# Mutations at an antibody interface with a Paenibacillus regulator

An arginine in a strongly basic helix marks the binding site on the target, a putative transcriptional regulator from Paenibacillus. In the starting antibody Fv, two light-chain aspartates pair with this one side chain. All structures and effects described here are computed predictions, assessed at the interface, and none is measured.

Target sequence: MTVLNRALPEVNPSIQVIVKSNLRSFRKKNGETQDELARAIGVTRQTILKIEKNRQVPVFILAALLANHYNATIEEIFECSFN

Starting design: VH: EVQLVESGGGLVQPGGSLRLSCAASGFILSRSLMNWVRQAPGKGLEWVGEITSRAAGSTTHYAESVKGRFTISRDDSKNSLYLQMNSLKTEDTAVYYCARILYGGGSGGGTGGSFDPWGQGTTVTVSS VL: DIVMTQTPLSLSVTPGQPASISCKSSQSLVYDDGINDLNWVLQKPGQSPQRLIYEASSRDSGVPDRFSGSGSGTDFTLKISRVEAEDVGVYYCMQDYKLYTFGQGTKLEIK

Here is the predicted structure of the unmutated complex.
Amino acid sequence: MTVLNRALPEVNPSIQVIVKSNLRSFRKKNGETQDELARAIGVTRQTILKIEKNRQVPVFILAALLANHYNATIEEIFECSFN
Amino acid sequence: EVQLVESGGGLVQPGGSLRLSCAASGFILSRSLMNWVRQAPGKGLEWVGEITSRAAGSTTHYAESVKGRFTISRDDSKNSLYLQMNSLKTEDTAVYYCARILYGGGSGGGTGGSFDPWGQGTTVTVSS
Amino acid sequence: DIVMTQTPLSLSVTPGQPASISCKSSQSLVYDDGINDLNWVLQKPGQSPQRLIYEASSRDSGVPDRFSGSGSGTDFTLKISRVEAEDVGVYYCMQDYKLYTFGQGTKLEIK
């Protein structure tokens, strides 16, 4: 886990990004439980649950690890819509 | 505009072969989860098979009713999807659609979905 | 393949009256997270299928609240509290627990 010692950069508040997770569908196709995926990636099961429920957007490195795990692109797993 | 156009249907005898085509425009077919769905006369929809995106390995999966007889493939340079049908049976008679399955609405997630876009279909008749 | 069985296969309903469609699966659709992988879709004449309900009971965006889904495991129900003329079409349950399987469809008509 990386903790920033500084305030995170602000995004332009007039541009909104909605991230929809398809992680659950990829996990099901791979025959995995939330626990199994969490162990494979090195996160908690609760982290997987939050991402699948769209309650947490993964940081880029986590999104990349998930994409690598499924041999897919980040964009296939995490769909972005802009306002 | 996003569009799918199926072609290649026709009349064929049991045991014969036929190759259906699906031309896509308005989106990159190889970046999508693509499906073939059929509808027999007077019957409901039946999923036939899928091909995953190129990044996901272009893997295919089939309904048990067609496994071993049908093969889905994609030509990325032509933005086209194909269904090779071999050892055809009378129960394969149907209108065949290619479809992109969109995963569900943004708020809910989920993996089921609307077929969008949806082709107009091509008719396959298998009879002696 | 997971078999999905719908009843009835046809409904004729007076506008304003309720309708109910049953769907049974040959095996449980509950995954490891307790979610039922059962969808209800509507195919209006000449249109692509549109999802109404996902995860057995969650309405899709823009779907009127007169549509409700219920059930768990192998037994599922779609209810329309007051049928309107725009609701005509063929209703399918569809499992996405393992690949995809449609029910036979239920044709809804206004009488």

HC and LC mark the antibody's heavy and light chains, and residues without either label belong to the target. Numbering runs sequentially along each chain, without an antibody numbering scheme. The central arginine is Arg24.

## HC A56Q

HC A56Q in the binder is expected to raise affinity for the target greatly. The original alanine, in CDR-H2, only grazes Asn71 and Glu76. Glutamine, longer and tipped with an amide, hydrogen-bonds to Ser25 and rests against Phe26. The pose shifts: Glu76 loses its hydrogen bond with HC Ser53 but gains a salt bridge with HC Arg54 and contact with HC Arg31, while HC Ala55 reaches Phe26. The mutation is carried forward.

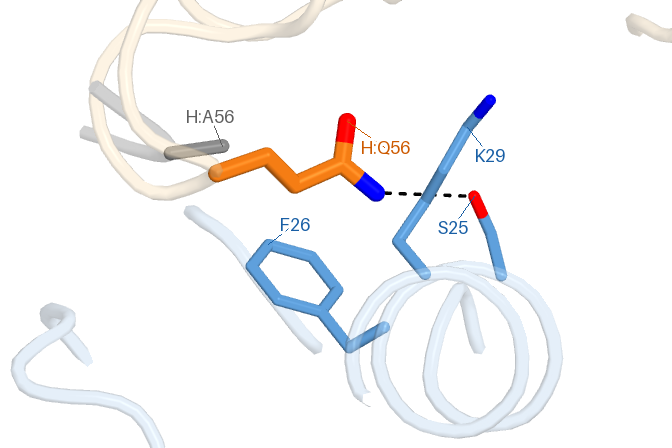
HC A56Q is overlaid in a shared pose, with the old side chain gray, the new one orange, and target Ser25, Phe26 and Lys29 blue. Each close-up shows one of several predicted models, with close polar atoms joined by dashes; only those that persist from model to model count as bonds in the text.

## HC A55S

HC A55S pushes predicted binding downward from the best design so far. This CDR-H2 alanine nestles against Phe26, Ala72 and Glu76, whereas serine keeps only Ala72. The HC Arg54 salt bridge to Glu76 and the HC Gln56 hydrogen bond to Ser25 also disappear. A hydroxyl probably suits this partly nonpolar spot poorly, and alanine stays.

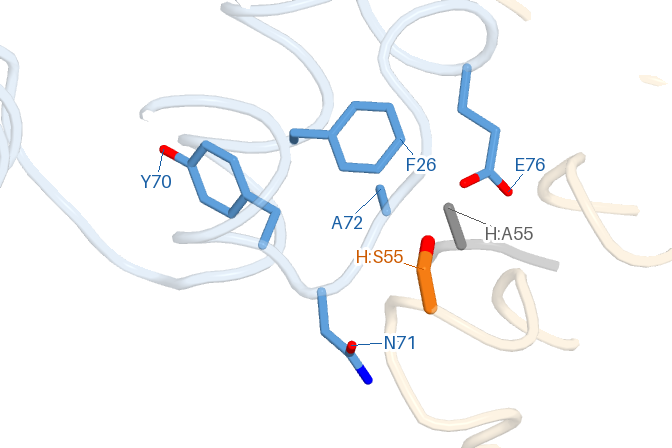
HC A55S is shown with target Phe26, Ala72 and Glu76.

## HC R31Y/LC D37I

In the HC R31Y/LC D37I mutant, the modelled interaction with the target is severely weakened. No reliable pose emerges, so the new contacts are unknown. Previously, HC Arg31 in CDR-H1 touches Glu76, and LC Asp37 in CDR-L1 forms salt bridges with Arg24 and Lys28. Replacing that carboxylate with hydrocarbon is a plausible cause, but the two mutations are not separated. Neither is kept.

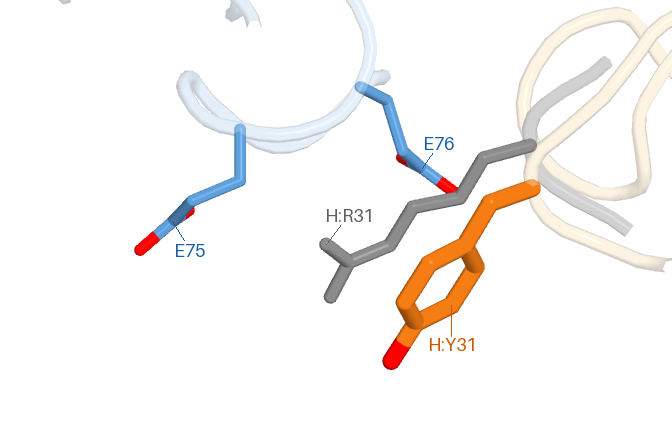
HC R31Y is overlaid in a shared pose beside target Glu75 and Glu76.

## HC G105K

Here HC G105K lowers predicted binding. The CDR-H3 glycine makes only glancing contact with Lys20, and lysine finds no lasting partner. HC Tyr103 loses Lys20, although HC Gln56 gains contact with Lys29. Extra positive charge may be unwelcome near this basic surface, or the loop may need glycine's flexibility. Glycine is retained.

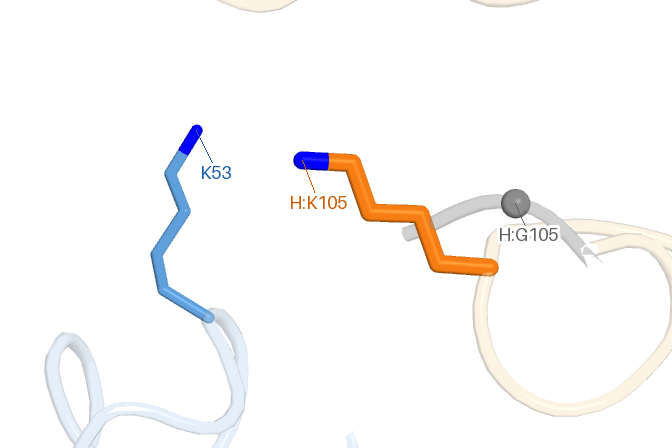
HC G105K is shown with target Lys53.

## HC L102W/LC D33E

HC L102W/LC D33E is expected to raise affinity for the target. In CDR-H3, leucine has no stable contact, while the broad tryptophan ring lies across Lys20, Ser21 and Asn22. In CDR-L1, aspartate bridges to Arg24 and Arg27 but sits near the like-charged Glu52. Glutamate exchanges these contacts for a backbone hydrogen bond with Arg45.

The pose shifts, moving HC Tyr103 off Lys20 and onto Arg24 and Ser25, and letting LC Tyr31 hydrogen-bond to the Glu32 backbone. This comparison alone cannot divide the credit. Both mutations join HC A56Q in the best design so far.

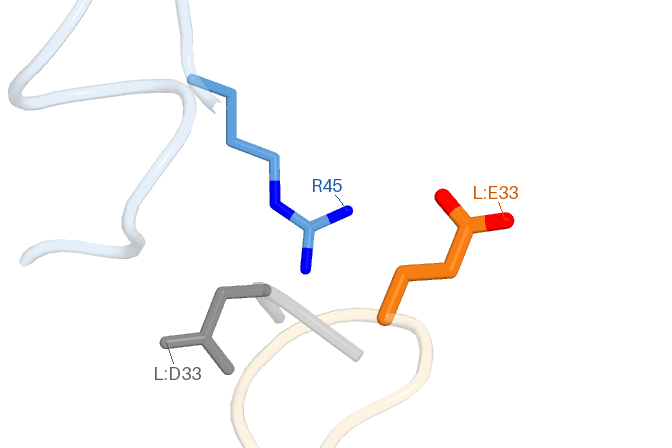
LC D33E is overlaid in a shared pose beside target Arg45.

## LC Y31E/LC D37Q

LC Y31E/LC D37Q pushes computed binding sharply downward, and the mutant cannot be placed on the target with confidence. Before the change, LC Tyr31 lies against Lys28 and Glu32 and bonds to the Glu32 backbone, while LC Asp37 pairs with Arg24 and Lys28. Losing the ring, adding an acid near Glu32 and neutralizing the aspartate could each contribute. Both CDR-L1 mutations are dropped.

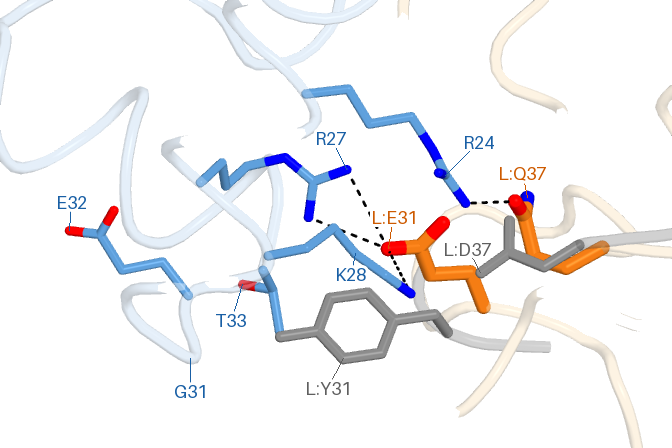
LC Y31E/LC D37Q is shown with target Arg24, Arg27, Lys28 and Glu32.

## HC W102S

In the HC W102S mutant, the predicted interaction is weakened. Serine hydrogen-bonds to Lys20 but gives up the ring's packing across Lys20, Ser21 and Asn22, and HC Asp116 loses its salt bridge to Lys20. Broad surface coverage appears to be worth more here than one polar bond. Tryptophan stays.

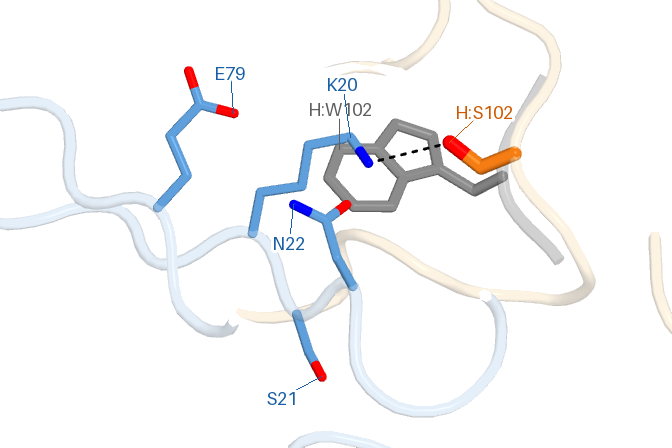
HC W102S is shown with target Lys20, Ser21, Asn22 and Glu79.

## HC T52E

Here HC T52E lowers modelled binding. The CDR-H2 threonine leans on Lys29, and glutamate keeps that contact while adding a salt bridge, so the contacts do not explain the loss. Since HC Glu50 already pairs with Lys29, a second acid may crowd like charges together. Threonine is retained.

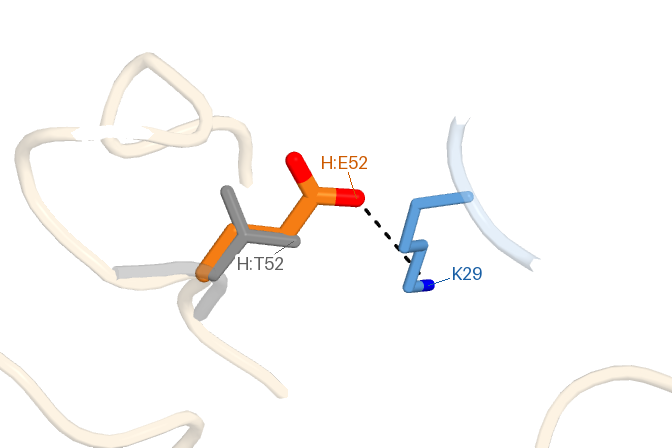
HC T52E is shown with target Lys29.

## LC E33D

The reversion LC E33D is expected to lower affinity for the target. Aspartate recovers its salt bridges with Arg24 and Arg27, along with its closeness to Glu52. As the pose shifts, HC Trp102 loses Lys20, HC Tyr103 loses Arg24, and LC Tyr31 loses its bond to the Glu32 backbone. Glutamate thus makes its own contribution when HC Trp102 is present, perhaps by easing repulsion and favoring a better overall fit, and it is kept.

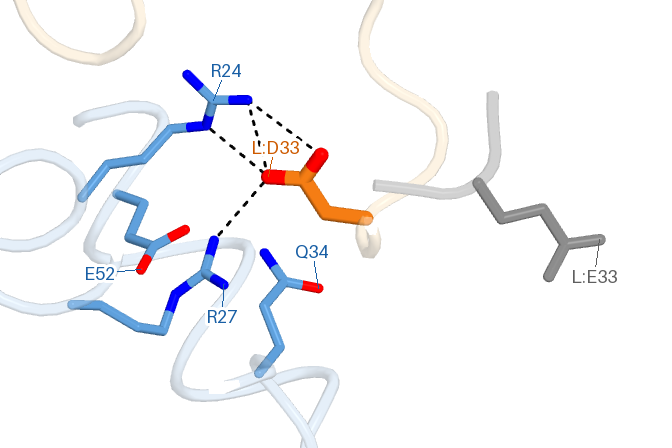
LC E33D is overlaid in a shared pose beside target Arg24, Arg27, Gln34 and Glu52.

## HC S53D/HC G105L

HC S53D/HC G105L pushes predicted binding far downward and leaves no dependable pose. In the best design so far, HC Ser53 just brushes Phe26, and HC Gly105 makes a backbone hydrogen bond with Asn54. Leucine may distort CDR-H3, consistent with the earlier loss from lysine there, but a charge beside Phe26 could also be costly. Neither mutation is kept.

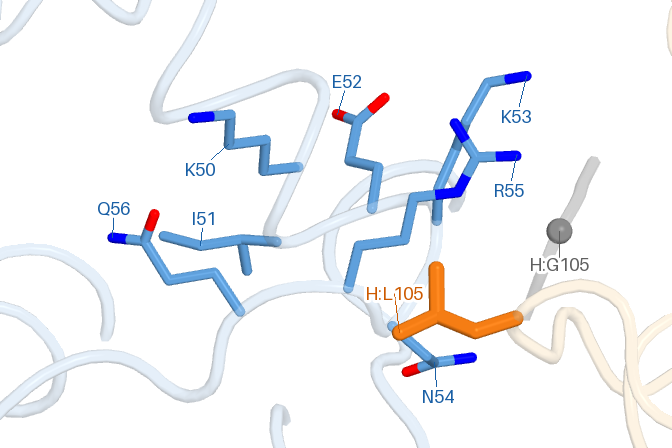
HC G105L is overlaid in a shared pose beside target Glu52, Lys53 and Asn54.

## HC Y103R

In the HC Y103R mutant, the computed interaction is weakened. The CDR-H3 tyrosine lies along Arg24, Ser25 and Lys28, whereas arginine holds no steady contact. A new backbone hydrogen bond between HC Gly106 and Asn54 does not make up the difference. A neutral ring can rest on long basic side chains that probably repel arginine. Tyrosine stays.

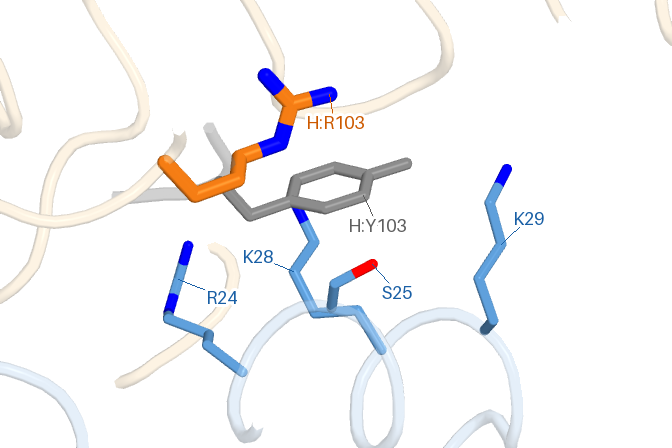
HC Y103R is shown with target Arg24, Ser25, Lys28 and Lys29.

## HC R100P

Here HC R100P lowers predicted binding. The arginine at the base of CDR-H3 pairs with Glu79, though it also approaches the like-charged Lys20. Proline loses both interactions. HC Trp102 slips off Asn22, and Arg24 trades a salt bridge with LC Asp32 for one with LC Asp96. The missing Glu79 pair, or proline's constraint on the backbone, may outweigh any relief from repulsion. Arginine is retained.

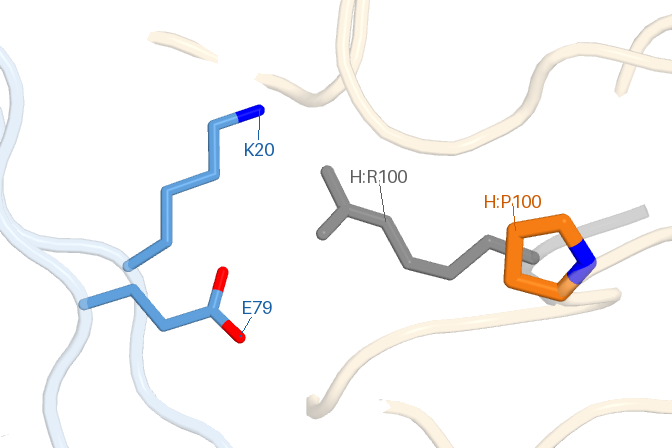
HC R100P is shown with target Lys20 and Glu79.

## HC L33I/HC R54F

HC L33I/HC R54F is expected to lower affinity for the target. In CDR-H1, isoleucine settles against Lys29, which leucine hardly reaches. In CDR-H2, phenylalanine replaces a salt bridge to Glu76 with a faint touch. The lost charge pair is the likelier cause, although neither mutation is tested alone. Both are discarded.

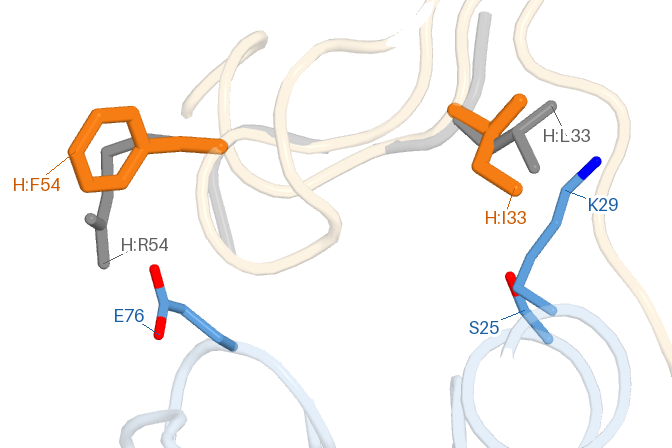
HC L33I/HC R54F is shown with target Ser25, Lys29 and Glu76.

## HC A55V

HC A55V pushes modelled binding steeply downward. Valine keeps alanine's contacts with Phe26 and Glu76 and adds Ala72, so the contacts alone do not account for the drop. Taken with the serine result, it suggests a tight spot that accepts a methyl group but little extra bulk or polarity. Alanine stays.

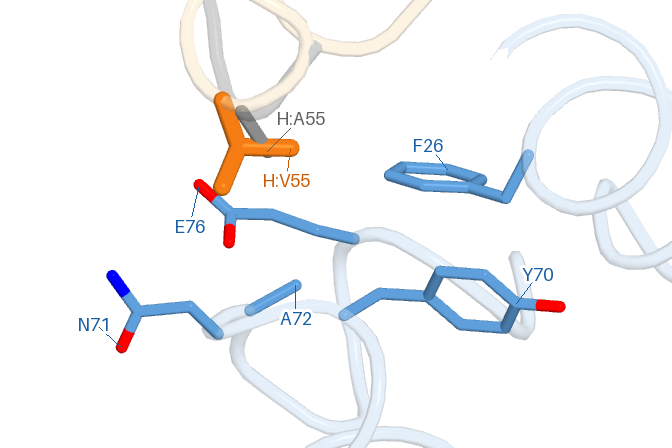
HC A55V is shown with target Phe26, Ala72 and Glu76.

## HC G108Y/LC D32I

In the HC G108Y/LC D32I mutant, the predicted interaction is greatly weakened, and no trustworthy pose is found. Beforehand, HC Gly108 in CDR-H3 skims Ile18, Lys20 and Asn54. LC Asp32 in CDR-L1 bridges to Arg24 and Arg27 and hydrogen-bonds to the Gln34 backbone. An isoleucine side chain can make none of those bonds, and tyrosine may crowd CDR-H3, so either could be responsible. Neither is carried forward.

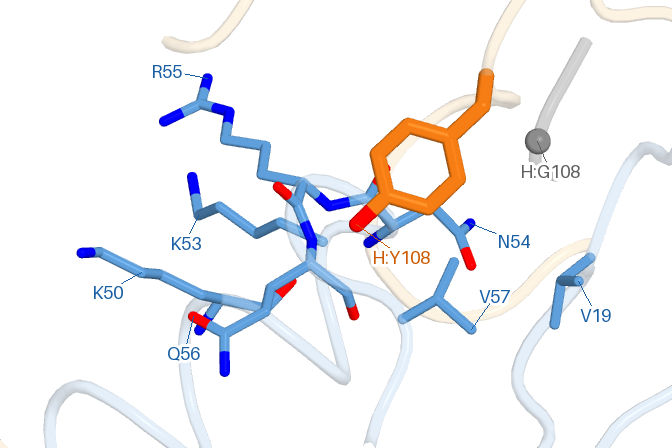
HC G108Y is overlaid in a shared pose beside target Val19, Lys53 and Asn54.

## HC S53R

Here HC S53R keeps predicted binding roughly steady. Where serine scarcely meets Phe26, arginine rests on it and hydrogen-bonds to Ser25. The pose shifts and HC Leu33 gains Lys29, but HC Arg31 loses Glu75, HC Arg100 loses its Glu79 salt bridge, and HC Trp102 loses Asn22. The gains and losses appear to cancel, and the best design so far keeps serine.

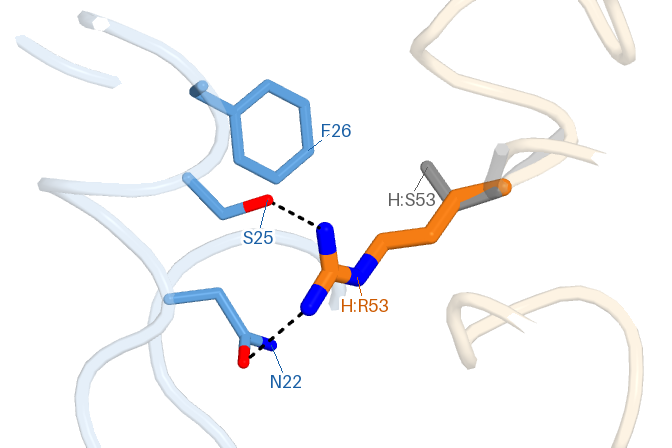
HC S53R is shown with target Asn22, Ser25 and Phe26.

## HC Q56A

The reversion HC Q56A is expected to lower affinity for the target greatly. It removes the side chain that bonds to Ser25 and lies against Phe26, and the mutant has no well-defined pose. This supports a role for glutamine as an anchor even after the changes in CDR-H3 and CDR-L1. Glutamine is kept.

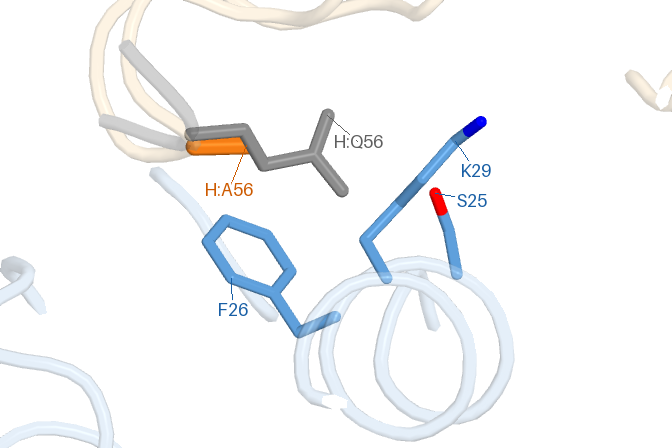
HC Q56A is overlaid in a shared pose beside target Ser25, Phe26 and Lys29.

## HC A56Q/HC L102W/LC D33E

The best design overall carries HC A56Q/HC L102W/LC D33E. It is predicted to bind far better than the starting design, with moderate confidence in the modelled interface.

Final design: VH: EVQLVESGGGLVQPGGSLRLSCAASGFILSRSLMNWVRQAPGKGLEWVGEITSRAQGSTTHYAESVKGRFTISRDDSKNSLYLQMNSLKTEDTAVYYCARIWYGGGSGGGTGGSFDPWGQGTTVTVSS VL: DIVMTQTPLSLSVTPGQPASISCKSSQSLVYDEGINDLNWVLQKPGQSPQRLIYEASSRDSGVPDRFSGSGSGTDFTLKISRVEAEDVGVYYCMQDYKLYTFGQGTKLEIK

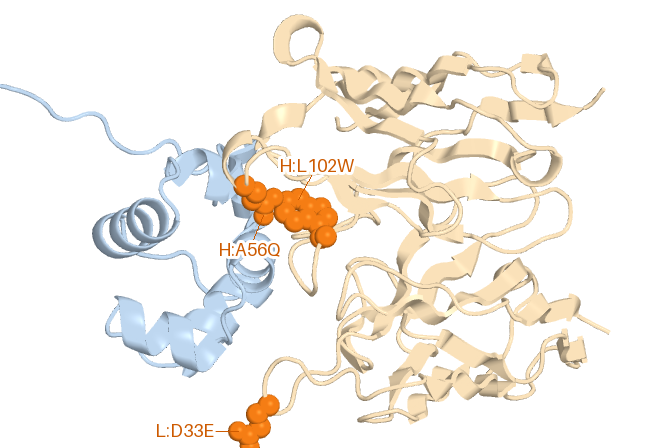
The whole final complex shows the target in pale blue and the binder in pale orange, with side chains that differ from the start as orange spheres.

## What the predictions favor

Around Ser25 and Phe26, the predictions favor glutamine at HC 56, for its reach and hydrogen bonding, beside a small alanine at HC 55. Along the stretch from Lys20 to Lys28, they favor the aromatic faces of HC Trp102 and HC Tyr103. At LC 33 they prefer glutamate, even though aspartate makes salt bridges that glutamate lacks.

Complementary charges surround these contacts. LC Asp32 and LC Asp37 meet the cluster of Arg24, Arg27 and Lys28, with the LC Tyr31 ring alongside, while HC Arg54 and HC Arg100 meet Glu76 and Glu79. Of these, only HC Arg100 is tested alone, so support for the others is less direct.

The predictions disfavor a larger side chain at HC 55, positive charge at HC 103 or HC 105, and a second acid for Lys29 at HC 52. Paired mutations also caution against removing the CDR-L1 aspartates or putting bulky residues in place of HC Gly105 and HC Gly108. Overall, they favor neutral rings and an amide against the basic face of the site, with acids placed selectively around it.